# Fitting a helical minibinder to a deaminase

A lysine stands on a helix of the target, a turn from a glutamate, offering both a positive tip and a greasy stem. The target is a CMP/dCMP-type deaminase domain-containing protein from Alphaproteobacteria, and the binder was a 68-residue design with two helices.

Target sequence: MTDLTDLEREHMRQAVDRALQARKESGKAGIAAAILLDGQEIGRGENEVRLQSDPTKHAEMVALTEAAQKLGTTDLSSCVMISTLQPCEMCLSAMRFAGIKRVIFGATQAKVDGKYFVFPRLTLEDFQSSGEAFDAIGGVFEEELLPLYEDGDE

Starting binder: NKKKSKAEQALERLLKRIREAIQSTAFVIRHQKKKGKLTPELFEKIVAGLGREIERLVRQFLAELAEQ

Structure prediction before any mutation:
């Protein structure tokens, strides 16, 4: 388990700012995600479920696809996932299939509206203990983010 | 120093995203070359990926204009 790096915090700050700006402009809560390689953003995502007519296109999924296509590979084991909200069950599984072993996120499952998690009795610890270990650091800028996810729309 | 319309603000966001996409693609090309993994085939995949990313960004911009 490794402490939050300065670059990870900076990218979390940027993702948070994007989510807050989206709410200011549209009134809708947004989730912002990114994929980092050596501290550089190589994938970025926002929810595209409606845009793509694809129920799997959460912000994290969009970012994963962009990063994999940019690298030309399905192996993202050297990458870090950034998200303003704790990744849901689908997105957490997808990052592990891609080989990502580190995720930094903001608002935690315990403090947000239940609608964001379809298996609410599965905790982050359950995922961490059920397969290969991975690092997760949550709560980054959480106080700023909680108003977006307590009862907002996406 | 002019007040910007919503359409102008959306265009500025698009241009910033495109610049970032090109910069990250350049970073990836240098990274793969340094690792000895940059074949002509991989180079073409990376370039094609940038093309798809730019198309997606432009589609998002156009959809945003349609909502205004």
């Amino acid at each position: 388990m490794t402490d939050l790096t300065d670059l990870e915090r900076e990218h979390m700050r940027q993702a948070v700012d994007r989510a807050l700006q989206a709410r200011k402009e549209s009134g809708k809560a947004g989730i912002a995600a990114a994929i980092l390689l050596d501290g550089q953003e190589i994938g970025r995502g926002e929810n595209e479920v409606r845009l793509q007519s694809d129920p799997t296109k959460h912000a994290e999924m969009v970012a994963l696809t962009e990063a994999a296509q940019k690298l030309g590979t399905t192996d993202l084991s050297s990458c870090v996932m950034i998200s303003t909200l704790q990744p849901c069950e689908m997105c957490l599984s997808a990052m592990r299939f891609a080989g990502i072993k580190r995720v930094i996120f903001g608002a935690t499952q315990a403090k947000v509206d239940g609608k964001y998690f379809v298996f609410p009795r599965l905790t982050l610890e359950d995922f961490q203990s059920s397969g290969e270990a991975f690092d997760a650091i949550g709560g980054v800028f959480e106080e700023e983010l909680l108003p977006l996810y307590e009862d907002g729309d996406e | 120093n002019k007040k910007k319309s919503k359409a102008e603000q959306a265009l500025e966001r698009l241009l910033k995203r495109i610049r970032e996409a090109i910069q990250s693609t350049a970073f990836v090309i240098r990274h793969q070359k340094k690792k000895g993994k940059l074949t002509p085939e991989l180079f073409e995949k990376i370039v094609a990926g940038l093309g798809r990313e730019i198309e997606r960004l432009v589609r998002q911009f156009l959809a945003e204009l349609a909502e205004q």

All structures and outcomes here were predicted, and none was measured. Each trial mutated the parent, meaning the best design so far, and was compared with it.

## Trial 1: F27→Y

F27→Y, in the binder's first helix, ranked worse and was dropped. It added a hydroxyl to the ring, but neither design had a reliable placement on the target, so contacts could not explain the result.

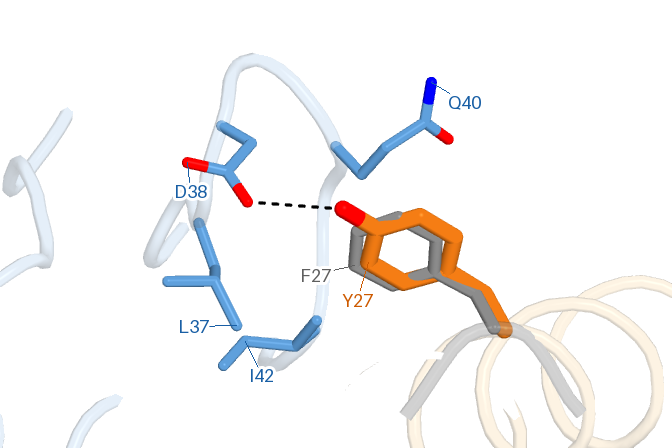
F27→Y near target L37, D38, Q40 and I42, with the old side chain gray, the new one orange and target residues blue. Only one of the repeated predictions is pictured each time, with dashes for its possible hydrogen bonds; only those that persist from model to model count as bonds in the text.

## Trial 2: R52→K/E53→R

In the second helix, R52→K/E53→R ranked worse. One mutation kept a positive charge and the other reversed a negative one. The placement remained uncertain, and the starting design stayed the parent.

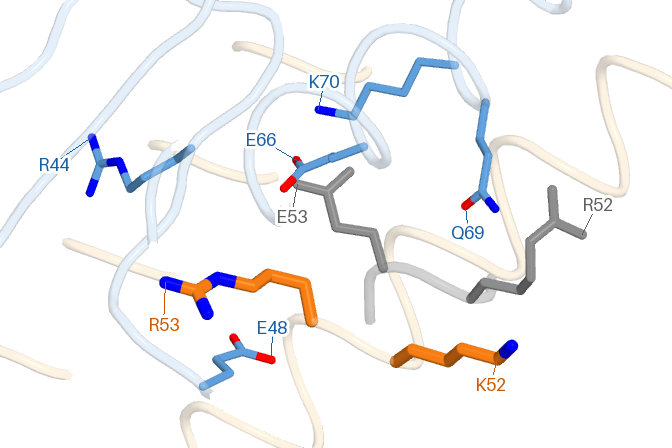
R52→K/E53→R with target R44, E48, E66, Q69 and K70.

## Trial 3: H31→R/Q60→V

H31→R/Q60→V, one mutation in each helix, ranked better and became the parent. The binder now settled into a credible pose. R31 lay against target L37 and D38 and formed a salt bridge with D38, while V60 touched target E48. Arginine suits a leucine beside an acid, having a nonpolar stem and a charged end, but either mutation could have driven the gain.

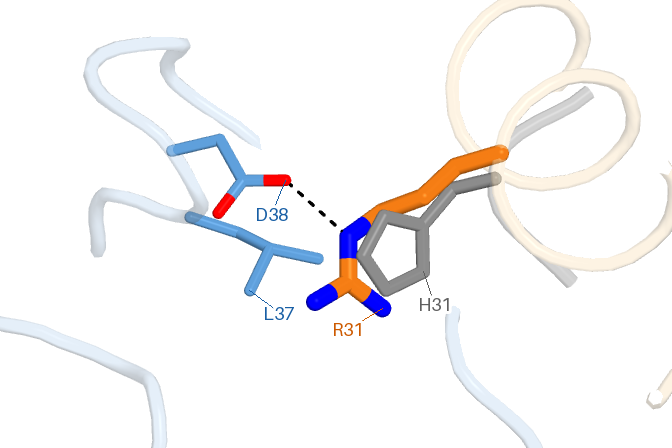
H31→R with target L37 and D38.

## Trial 4: E53→N

E53→N ranked better and was kept. Binder E53 had formed a salt bridge with target K70 while sitting close to the like charge of target E66. Neutral asparagine still touched E66. Relieving the repulsion probably outweighed losing the salt bridge and some contacts made by binder S24, V28 and R52.

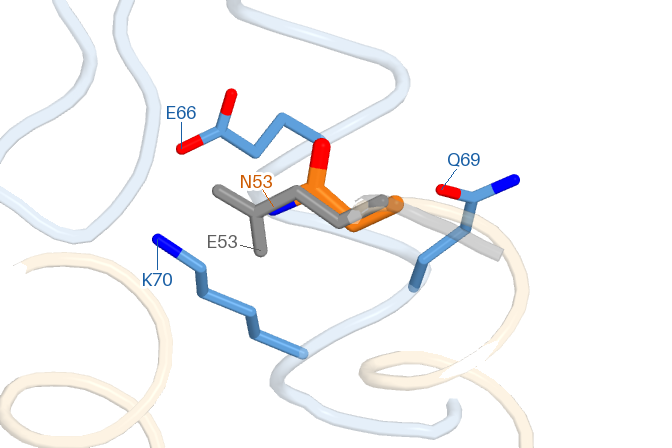
E53→N with target E66, Q69 and K70.

## Trial 5: L42→Q

With L42→Q in the second helix, the design ranked about the same, and the parent stood. Leucine had rested against target G72, whereas glutamine hydrogen-bonded to the backbone of target L71. The exchange appeared to be an even one.

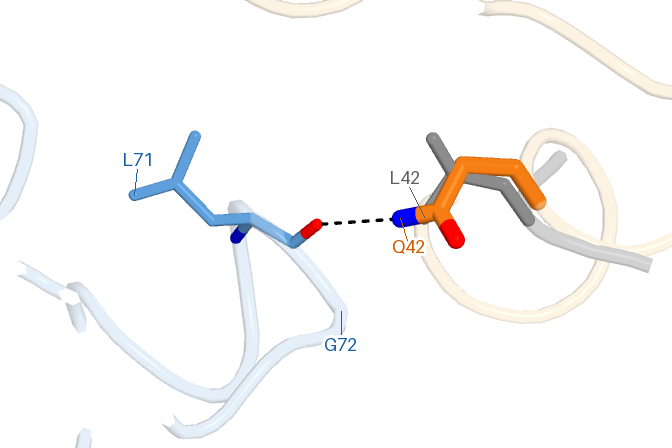
L42→Q with target L71 and G72.

## Trial 6: N53→R

N53→R ranked far worse and was discarded. Asparagine had touched target E66, but with arginine the whole binder lost its reliable placement. Although a cation might seem suited to E66, target K70 was also close, and the long side chain may have been repelled or crowded.

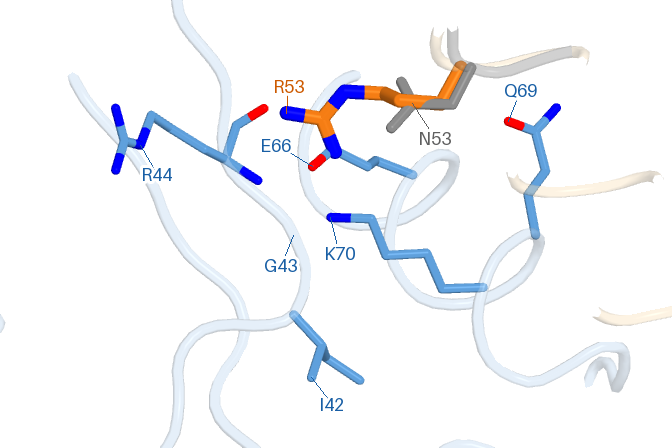
N53→R laid onto the parent's pose, with target I42, G43, R44, E66, Q69 and K70.

## Trial 7: R52→Y/E64→A

The second-helix pair R52→Y/E64→A ranked better, giving a new parent. R52 had only grazed target Q69, while tyrosine lay against both T65 and Q69. Alanine kept the contact with target L51 without placing a charge beside that leucine, and binder V28 regained target K70. Either mutation could plausibly have helped.

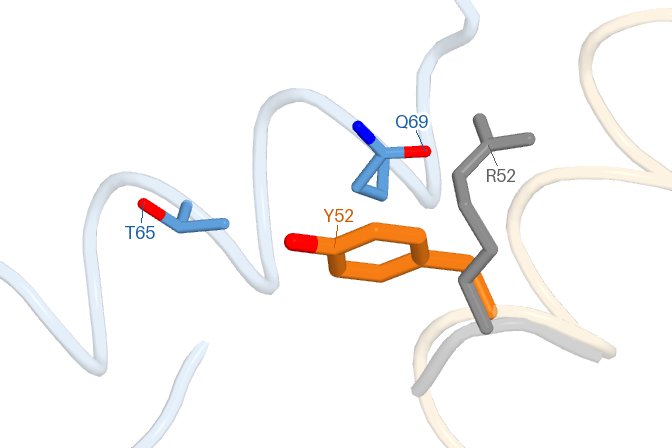
R52→Y with target T65 and Q69.

## Trial 8: R17→M/E67→D

R17→M/E67→D ranked far worse and was rejected. In the first helix, R17 had formed a salt bridge with target E66 and leaned on target R44 despite their like charges. Methionine made no lasting contact. In the second helix, the shorter D67 kept the salt bridge to target R50 but no longer nestled against it. Binder I46 also replaced V28 against target K70. The missing bridge to E66 was a likely cost, though it was not tested alone.

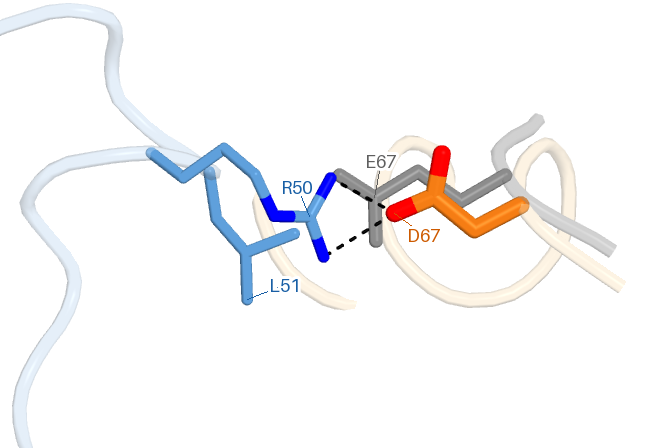
E67→D with target R50 and L51.

## Trial 9: Y52→R/N53→E

Restoring the starting residues with Y52→R/N53→E ranked far worse, so the parent was retained. Position 52 lost target T65, and E53 regained both its bridge to K70 and its unfavorable closeness to E66, whose backbone N53 had hydrogen-bonded. Binder R56, V60 and A63 lost contacts with target Q52, E48 and L51, suggesting that the second helix had shifted. A new salt bridge from binder R13 to target E25 did not compensate.

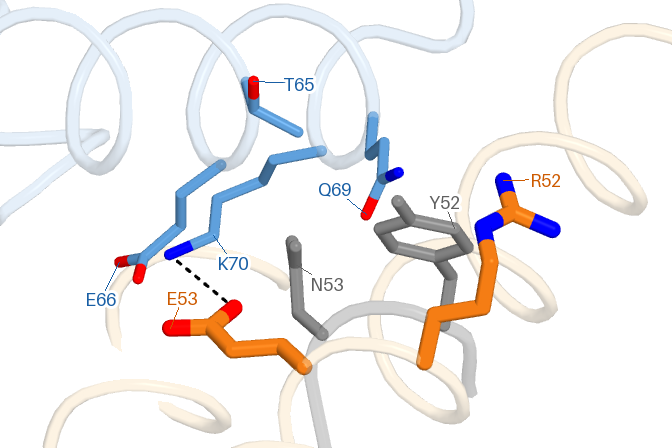
Y52→R/N53→E with target T65, E66, Q69 and K70.

## Trial 10: S24→T/L42→Q

S24→T/L42→Q ranked level with the parent and was not kept. In the first helix, threonine retained the hydroxyl, touching and hydrogen-bonding to target K70 as serine had. Q42 traded leucine's contact with target G72 for hydrogen bonds to the backbone of L71 and G72, again without evident benefit.

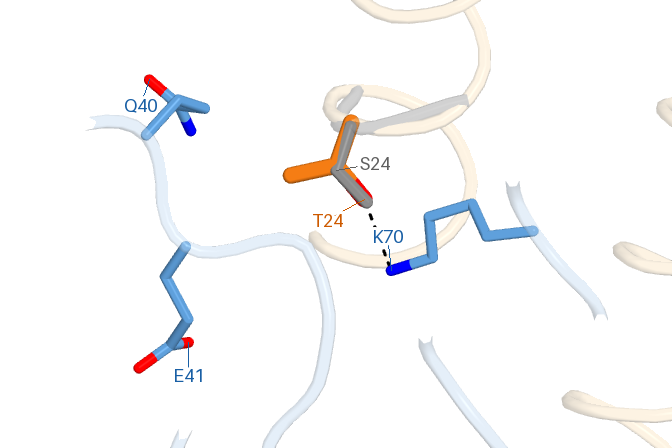
S24→T with target Q40, E41 and K70.

## Trial 11: F27→R/Y52→H

Replacing two aromatic residues through F27→R/Y52→H ranked far worse, leaving the parent in place. F27 had covered target L37, Q40 and I42, a largely nonpolar strand surface, whereas arginine only brushed Q40 and E41. The smaller H52 kept target Q69 but lost T65, and binder R31 no longer lay snugly against D38. Poorer coverage at either site could account for the drop.

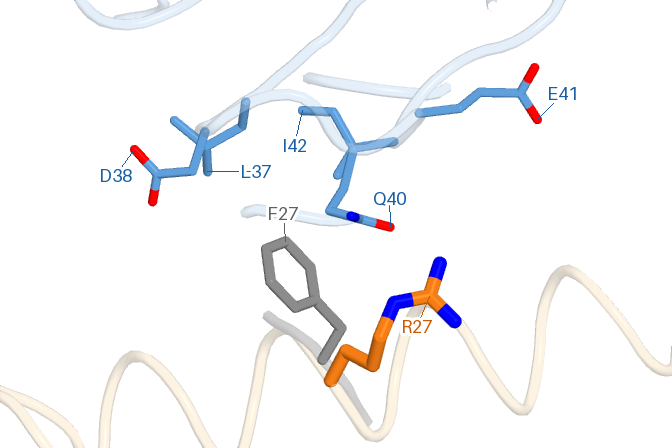
F27→R with target L37, D38, Q40, E41 and I42.

## Trial 12: Y52→W

On its own, Y52→W ranked worse and was set aside. Tryptophan lost tyrosine's contact with target T65 and scarcely reached Q69, while binder V28 came away from K70. Arginine and histidine had also missed T65, so tyrosine's shape seemed to matter more than bulk or aromatic character.

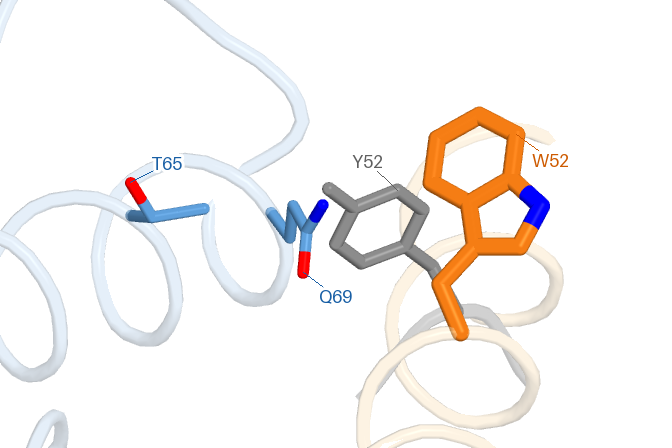
Y52→W with target T65 and Q69.

## Trial 13: S24→G/F27→I

The first-helix mutations S24→G/F27→I ranked worse and were not adopted. Glycine lost the hydrogen bond to target K70, and isoleucine made no stable contact where phenylalanine had spanned L37, Q40 and I42. Binder R31 again loosened against D38. Isoleucine may have lacked the reach, and glycine may also have destabilized the helix.

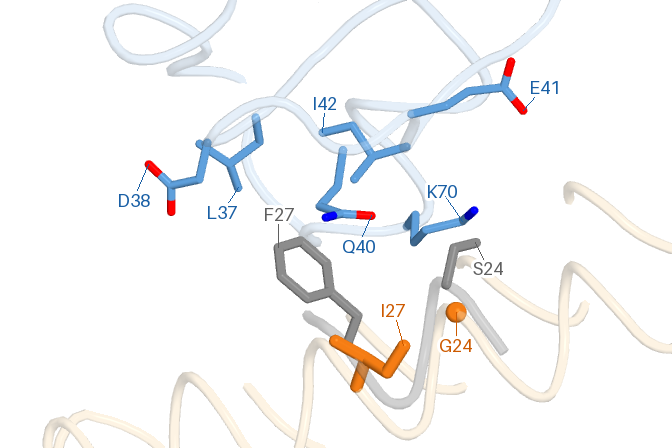
S24→G/F27→I with target L37, D38, Q40, E41, I42 and K70.

## Trial 14: S24→N/R31→M

S24→N/R31→M ranked far worse, and the parent stayed. N24 still touched target K70 but hydrogen-bonded to the backbone of E41 instead. Methionine kept arginine's contact with target L37 but could not form the salt bridge to D38. Binder L42 also left target G72. The lost polar pairings probably mattered, though their shares were unknown.

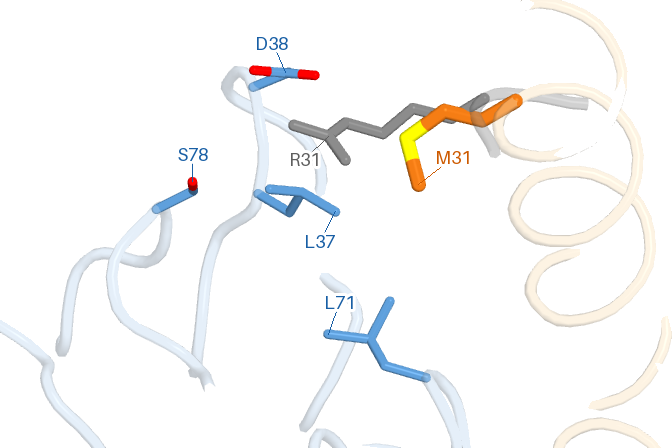
R31→M with target L37, D38, L71 and S78.

## Trial 15: A21→L/S24→T

A21→L/S24→T, both in the first helix, ranked better and was carried forward. Alanine had hardly reached target K70, whereas leucine settled against E66, whose carbon stem can accept a nonpolar neighbor. T24 preserved serine's interactions with K70, and binder K16 no longer sat near the like charge of target R44. Threonine's showing in trial 10 pointed toward leucine as the source of the gain, but only indirectly.

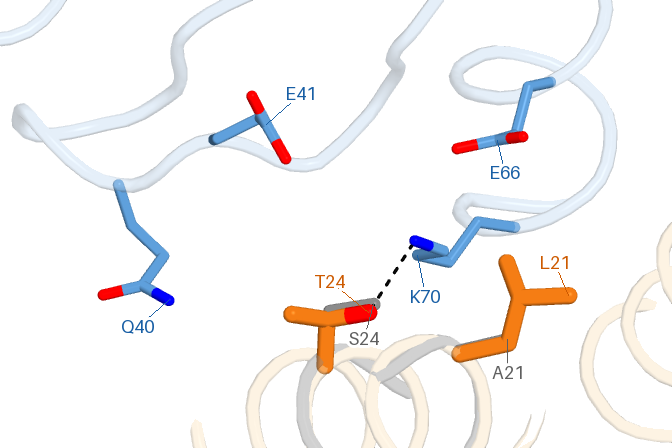
A21→L/S24→T with target Q40, E41, E66 and K70.

## Trial 16: K45→Y/A63→L

Enlarging two second-helix residues with K45→Y/A63→L ranked far worse, and both were discarded. Y45 touched target G72 as lysine had, and L63 touched target L51 as alanine had, while binder V60 lost L51. Crowding was possible, but the contacts did not explain so large a drop.

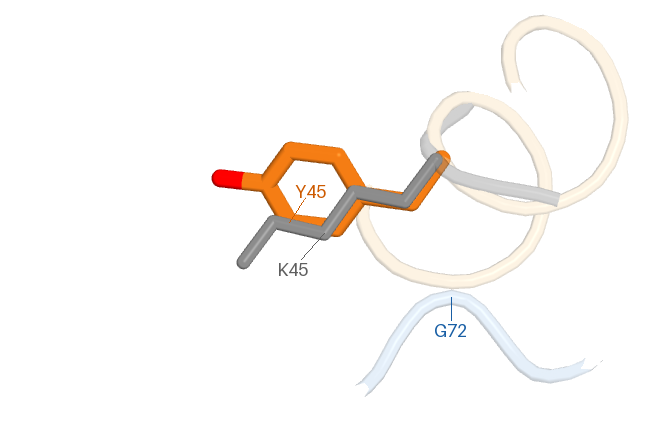
K45→Y with target G72.

## Trial 17: E20→L/T24→I

In the first helix, E20→L/T24→I ranked far worse and was dropped. L20 gave up glutamate's salt bridge to target R44 and only skimmed E41 and R44. I24 touched target Q40, I42 and K70 but had no hydroxyl to bond with the lysine. Binder F27 lost I42, and V28 lost K70. The added nonpolar contact apparently could not replace the polar pairings.

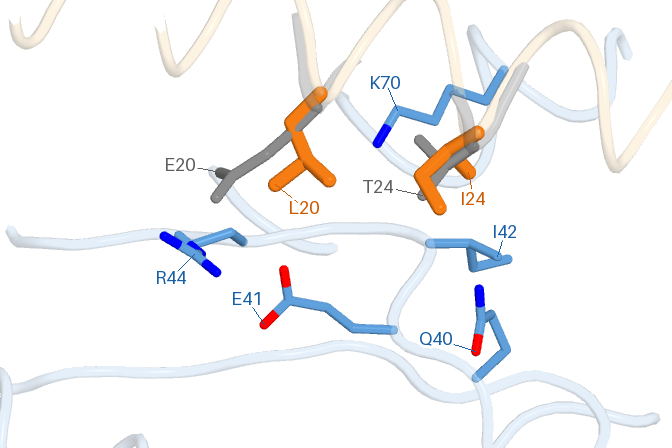
E20→L/T24→I with target Q40, E41, I42, R44 and K70.

## The best design

The design from trial 15 was best overall. It ranked far better than the start and had a confidently predicted interface, carrying A21→L/S24→T/H31→R/R52→Y/E53→N/Q60→V/E64→A.

Final binder: NKKKSKAEQALERLLKRIRELIQTTAFVIRRQKKKGKLTPELFEKIVAGLGYNIERLVRVFLAALAEQ

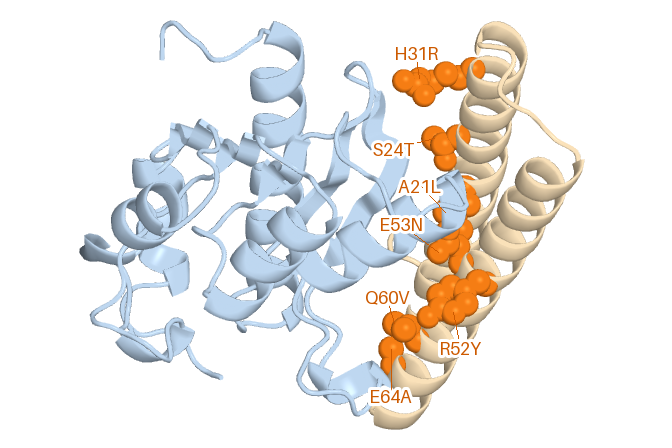
The final complex, with the target pale blue, the binder pale orange and side chains that differ from the start as orange spheres.

## What this target wants

The predictions favored a binder built around target E66 and K70. E66 took salt bridges from binder R17 and R56, a nonpolar contact from L21 and a backbone hydrogen bond from N53. K70 was met by V28 and a small hydroxyl side chain, serine or threonine, at 24. The clearest single-mutation evidence favored neutral asparagine at 53 over glutamate or arginine, and tyrosine at 52, against target T65 and Q69, over tryptophan.

Around this center, the favored design paired binder E20 with target R44, R31 with D38, R56 with E48 and E67 with R50. It placed phenylalanine at 27 on the target's strands and small nonpolar residues at 60, 63 and 64 around target L51. Position 42 tolerated leucine or glutamine.

The predictions argued against charge at 53, replacing F27, removing the hydroxyl at 24, swapping salt-bridge partners for nonpolar residues, and enlarging 45 and 63 together. Most of these warnings came from paired mutations, so they were less certain for any one position.